User: What is the target, and where does the binder sit on it?

Target sequence: MEPLKVIEEEPILLIIMDNSGATYFNHIFIANWDHSDLFSSFMSAFNTFMDEIFSKSIDRIRVGENTILINPVESFLACYVIKGQSYPALQKLTRFTEAIRENTKVWNALKKSTKTIEMLELDKHPALKAVINEIFS

Starting binder sequence: NRLVKIILERLKALYKLFSAIFGPGNEPKSIEITFKDDDGEETFVRVEVEEGFEAVAERIYDYIERRRQ

Expert: The target is an archaeal FUZ/MON1/HPS1 first Longin domain-containing protein. Its site combines a hydrophobic helical face, including Phe42, Phe46 and Phe49, with an exposed strand around Asp59 to Val63. The 69-residue minibinder lays its first helix against that face and pairs its first strand with the target's. All structures and outcomes discussed here are computed predictions, untested by experiment.

User: Each step is compared with the parent sequence, the best design so far. What happens with Ile33 to Thr plus Ile64 to Tyr in the binder?

Expert: Ile33, in the first strand, rests on target Ile61, while Ile64, in the second helix, meets target Met50 and Phe54. The pair comes out behind in the prediction and is dropped. The binder can no longer be placed reliably. Disrupted hydrophobic packing is plausible, but neither mutation can be blamed alone.

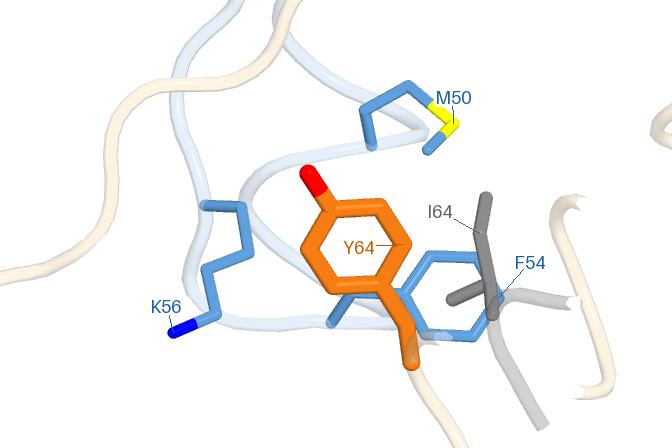
Ile64 to Tyr near Met50, Phe54 and Lys56, with the old side chain gray, the new one orange and target residues blue. Each close-up shows one of several predicted models, with close polar atoms joined by dashes; only those that persist from model to model count as bonds in the text.

User: What about Ile31 to Asp?

Expert: This first-strand isoleucine only grazes target Arg62. The mutation is predicted to be deleterious, so Ile31 stays. No dependable bound arrangement emerges, perhaps because aspartate suits strands poorly and unsettles the binder's pairing edge.

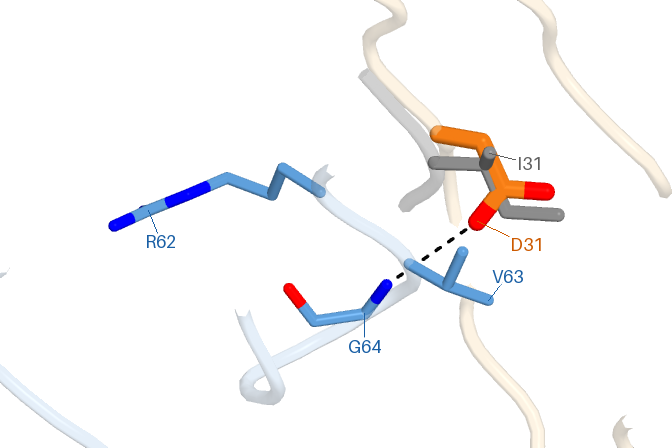
Ile31 to Asp beside target Arg62, Val63 and Gly64.

User: And Ile7 to Met?

Expert: Ile7, in the first helix, touches target Phe49 and Phe54. The change is predicted to be neutral, and neutral steps leave the parent sequence as it is. Methionine retains only Phe49, which may be hydrophobic contact enough here.

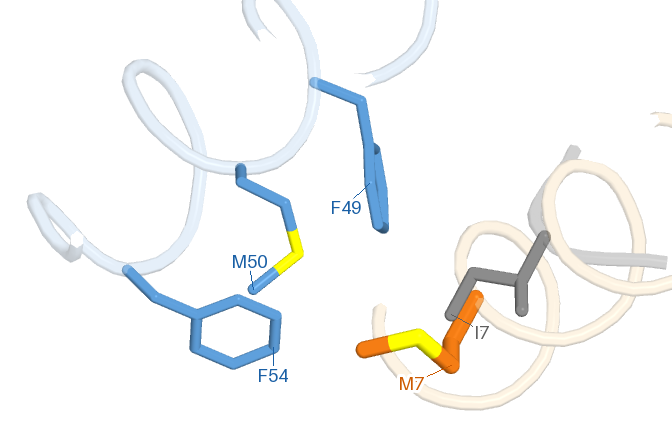
Ile7 to Met with target Phe49, Met50 and Phe54.

User: How does Phe22 to Glu fare?

Expert: Phe22, at the end of the first helix, lies against target Ile12 and Asn66. The modelled interaction gets much stronger, and Glu22 joins the parent sequence. It hydrogen-bonds to target Asn66 and forms a salt bridge with target Lys83, so this polar spot probably suits a carboxylate better than an aromatic ring. Binder Arg46 also loses its close approach to the like-charged target Arg62.

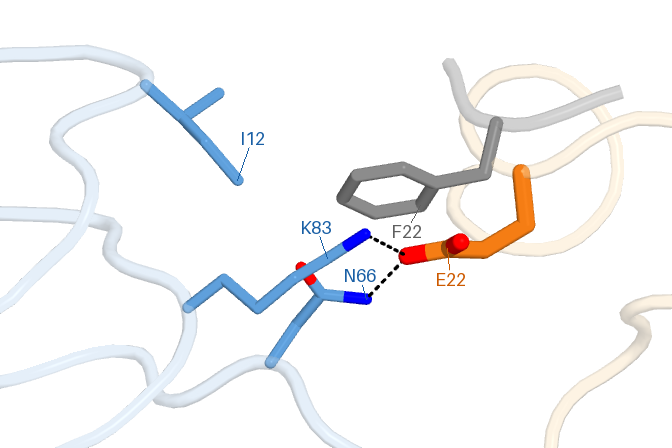
Phe22 to Glu among target Ile12, Asn66 and Lys83.

User: What does Ile31 to Trp do?

Expert: Ile31 now brushes target Ile61, Arg62 and Val63. Tryptophan comes out far behind in the prediction and is discarded. It leans on target Val63, and binder Arg10 gains a salt bridge to target Asp51, so the contacts do not explain the loss. Given the aspartate result, the strand may need a compact, beta-branched hydrophobic residue here.

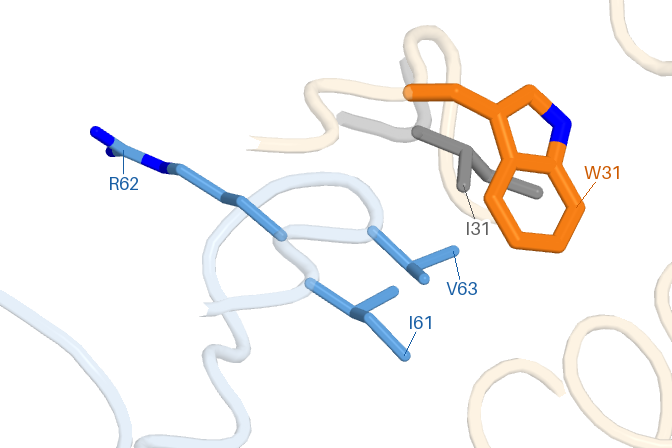
Ile31 to Trp beside target Ile61, Arg62 and Val63.

User: What about Phe18 to Ile together with Phe35 to Val?

Expert: Phe18, in the first helix, contacts target Val63, Asn66, Ile68 and Val81. Phe35, in the first strand, contacts target Met50, Lys56 and Ile58. The modelled interaction gets weaker, so both phenylalanines stay. Ile18 loses target Val81, and Val35 trades target Met50 for Ser57. The shorter reach of either could be responsible.

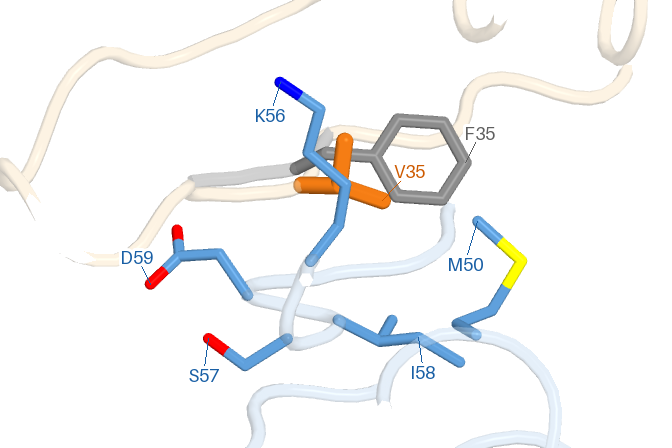
Phe35 to Val with target Met50 and Lys56 through Asp59.

User: And Arg10 to Leu with Phe44 to Leu?

Expert: Arg10, in the first helix, lies on target Phe42 and Phe46, while Phe44, in the second strand, has no lasting target contact. This step is predicted to be beneficial, and both mutations are carried forward. Leu10 nestles against target Ala45, Phe46 and Phe49, Leu44 remains off the interface, and binder Arg2 gains a salt bridge to target Glu52. Replacing a charge on an aromatic surface may help, though neither mutation is tested alone.

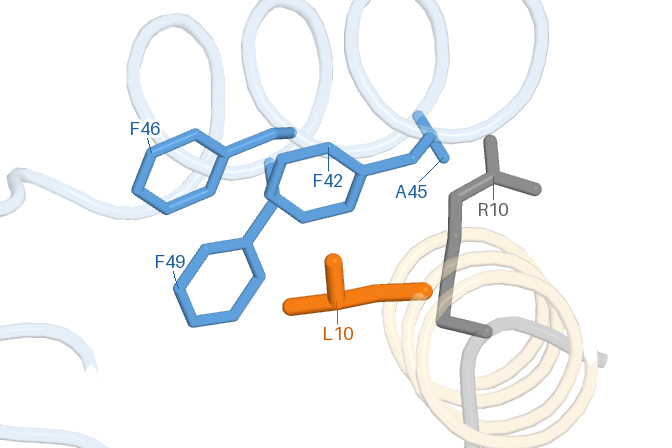
Arg10 to Leu facing target Phe42, Ala45, Phe46 and Phe49.

User: What follows from Lys16 to Asp?

Expert: Lys16, in the first helix, just skims target Leu38. The variant comes out level in the prediction. Aspartate makes the same glancing contact, suggesting that charge matters little at this peripheral position.

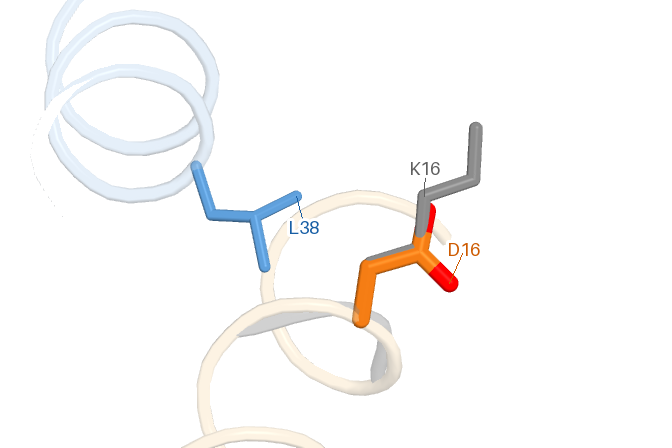
Lys16 to Asp near target Leu38.

User: How about Glu22 to Asp?

Expert: Glu22 hydrogen-bonds to target Asn66 and rests against target Lys83 in a salt bridge. The modelled interaction holds steady. Aspartate gives up the packing but keeps both polar links, which seem to be what counts.

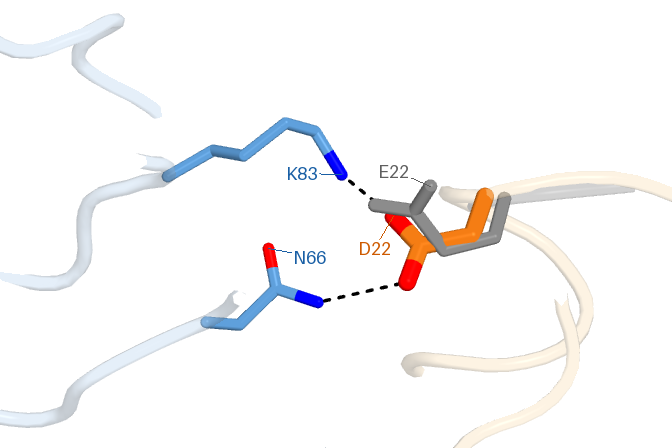
Glu22 to Asp with target Asn66 and Lys83.

User: What about Leu17 to Phe plus Ile21 to Lys?

Expert: Both sit in the first helix, where Leu17 touches target Trp33, Leu38 and Phe42, and Ile21 touches the same tryptophan. Together the mutations are predicted to be neutral. Phe17 adds target Ile12, Leu13 and Phe39, while Lys21 forms a salt bridge with target Glu10 but approaches the positive Lys83. Binder Ala13 loses target Phe42, so gains and losses may cancel.

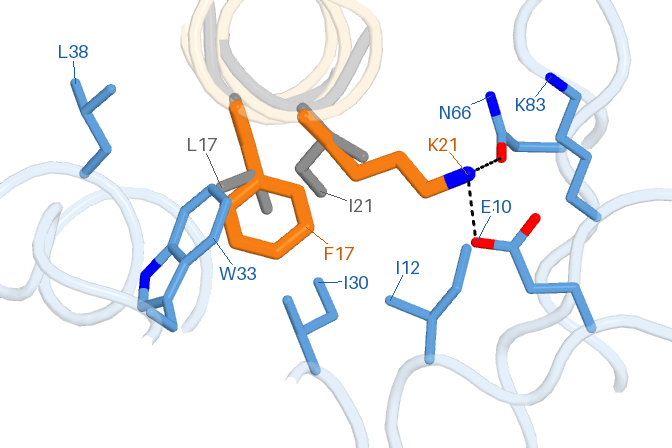
Leu17 to Phe and Ile21 to Lys amid target Glu10, Ile12, Trp33, Leu38 and Lys83.

User: And Ile6 to Asn?

Expert: Ile6, early in the first helix, meets target Thr48, Phe49, Glu52 and Ile53. The prediction hardly moves. Asparagine keeps Thr48 and hydrogen-bonds to Glu52, possibly making up for the lost hydrophobic contact.

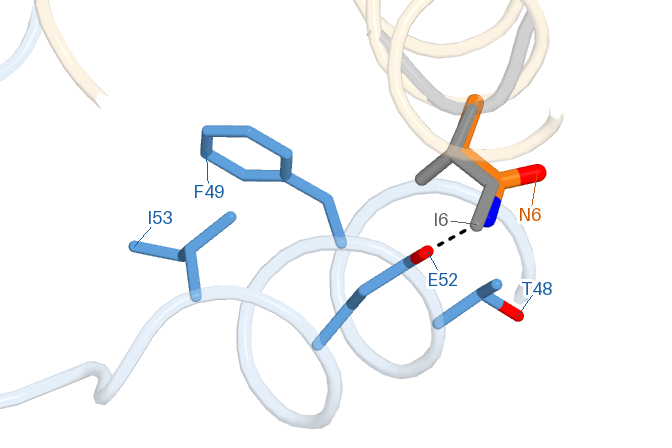
Ile6 to Asn beside target Thr48, Phe49, Glu52 and Ile53.

User: What does Phe18 to Thr do?

Expert: Phe18 still spans target Val63, Asn66, Ile68 and Val81. Threonine is predicted to be deleterious and is not kept. It reaches only Val63 and Asn66. Like isoleucine earlier, it is probably too small to cover this largely hydrophobic patch of sheet.

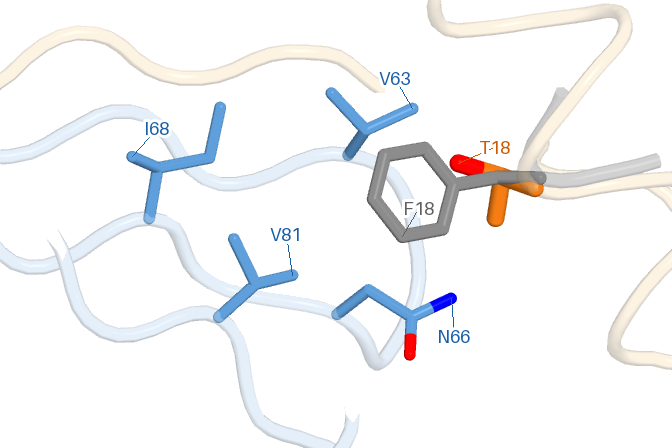
Phe18 to Thr over target Val63, Asn66, Ile68 and Val81.

User: How does Ser30 to Asn fare?

Expert: Ser30, in the first strand, makes a backbone hydrogen bond with target Gly64. The modelled interaction is essentially unchanged. Asparagine preserves the bond, presumably because main-chain pairing asks little of this side chain.

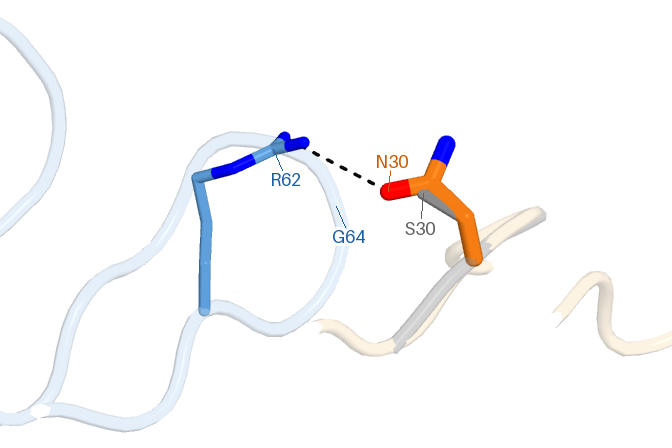
Ser30 to Asn near target Arg62 and Gly64.

User: And Arg68 to Pro?

Expert: Arg68, at the end of the second helix, hydrogen-bonds to the backbone of target Glu52 and touches target Phe54. Neither version comes out ahead in the prediction. Proline has no persistent target contact, which suggests that these terminal interactions are dispensable.

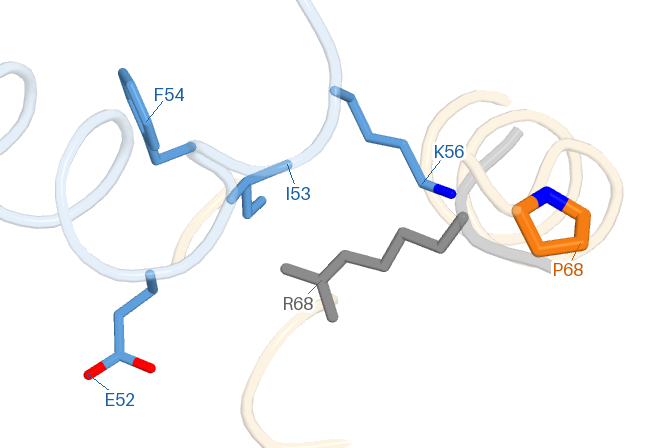
Arg68 to Pro with target Glu52, Ile53, Phe54 and Lys56.

User: What about Phe18 to Trp with Lys36 to Thr?

Expert: Phe18 covers target Val63, Asn66, Ile68 and Val81. Lys36, in the first strand, pairs its backbone with target Ser57 and lies against target Asp59. The combination comes out behind in the prediction and is set aside. Trp18 exchanges target Ile68 for Phe42, while Thr36 keeps the backbone bond and hydrogen-bonds to Asp59. The larger ring may fit less well, or removing a positive charge near Asp59 may hurt, but this step cannot separate the two.

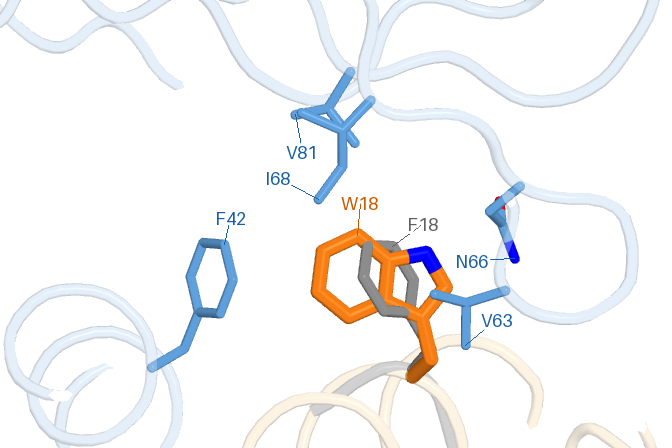
Phe18 to Trp among target Phe42, Val63, Asn66, Ile68 and Val81.

User: How about Ala20 to Leu?

Expert: Ala20, in the first helix, scarcely reaches target His35 and Leu38. The predicted effect is neutral. Leucine contacts both, plus target Trp33, but binder Ile7 and Leu10 lose target Ile53 and Ala45 respectively, perhaps offsetting the gain.

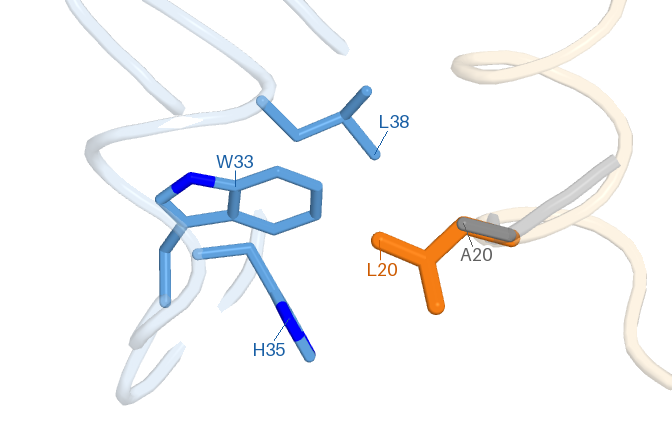
Ala20 to Leu beside target Trp33, His35 and Leu38.

User: What does Val56 to Gly do?

Expert: Val56, in the second helix, makes no sustained contact with the target. The mutation comes out ahead in the prediction and enters the parent sequence. Glycine makes no such contact either, while binder Phe18 loses target Ile68 and binder Arg68 loses its bond to target Glu52. The contacts do not explain the improvement.

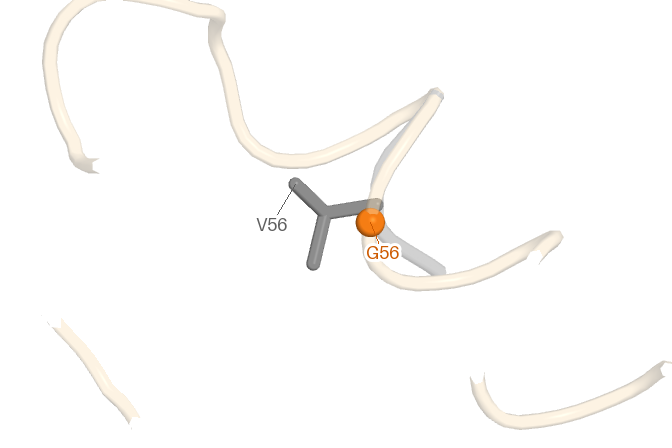
Val56 to Gly, with no target residue close enough to draw.

User: And Glu22 to Asp in this parent sequence?

Expert: Glu22 still engages target Asn66 and Lys83. Again the mutation is predicted to be neutral. The hydrogen bond and salt bridge survive, supporting the idea that the acidic group matters more than side-chain length.

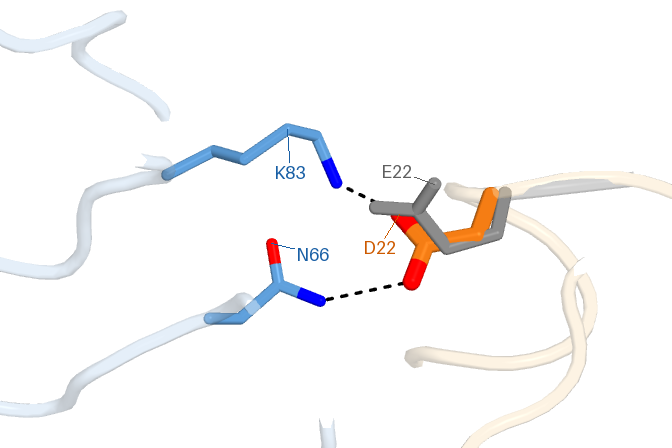
Glu22 to Asp beside target Asn66 and Lys83.

User: What about Ile21 to Lys alone?

Expert: Ile21 rests on target Trp33. The modelled interaction gets neither stronger nor weaker. Lysine keeps that contact and adds packing with target Ile12 and Ile30, a hydrogen bond to Asn66 and a salt bridge to Glu10. Repulsion from the nearby target Lys83 may cancel the benefit.

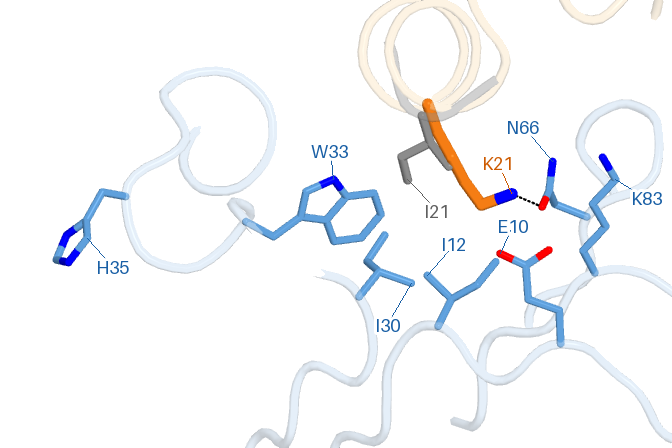
Ile21 to Lys amid target Glu10, Ile12, Ile30, Trp33, Asn66 and Lys83.

User: Which design is best overall?

Expert: The one carrying Phe22 to Glu, Arg10 to Leu, Phe44 to Leu and Val56 to Gly, which comes out far ahead of the start in the prediction.

Its sequence is: NRLVKIILELLKALYKLFSAIEGPGNEPKSIEITFKDDDGEETLVRVEVEEGFEAGAERIYDYIERRRQ

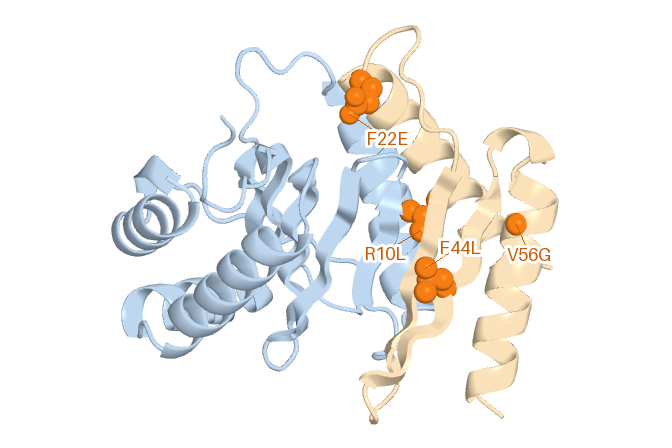
The final complex, with the target pale blue, the binder pale orange and side chains that differ from the start as orange spheres.

User: What does this target want from a binder?

Expert: The predictions favor a helix that presents hydrophobic side chains, such as Ile7, Leu10, Leu14 and Leu17, to the target's phenylalanine-rich face. On that helix they favor phenylalanine at position 18, over target Val63 and Val81, and either glutamate or aspartate at position 22, beside target Asn66 and Lys83. Alongside, binder residues 30 to 36 pair through their backbone with the target's exposed strand, with Ile31, Ile33 and Phe35 supplying hydrophobic packing.

They disfavor aspartate or tryptophan at binder position 31, threonine at 18 and phenylalanine at 22. The other substitutions at 18, and smaller residues at 33 or 35, also look risky, though that evidence comes from paired mutations. Extra contacts around binder positions 17, 20 and 21 bring no predicted gain, so matching the local chemistry appears to matter more than touching more of the target.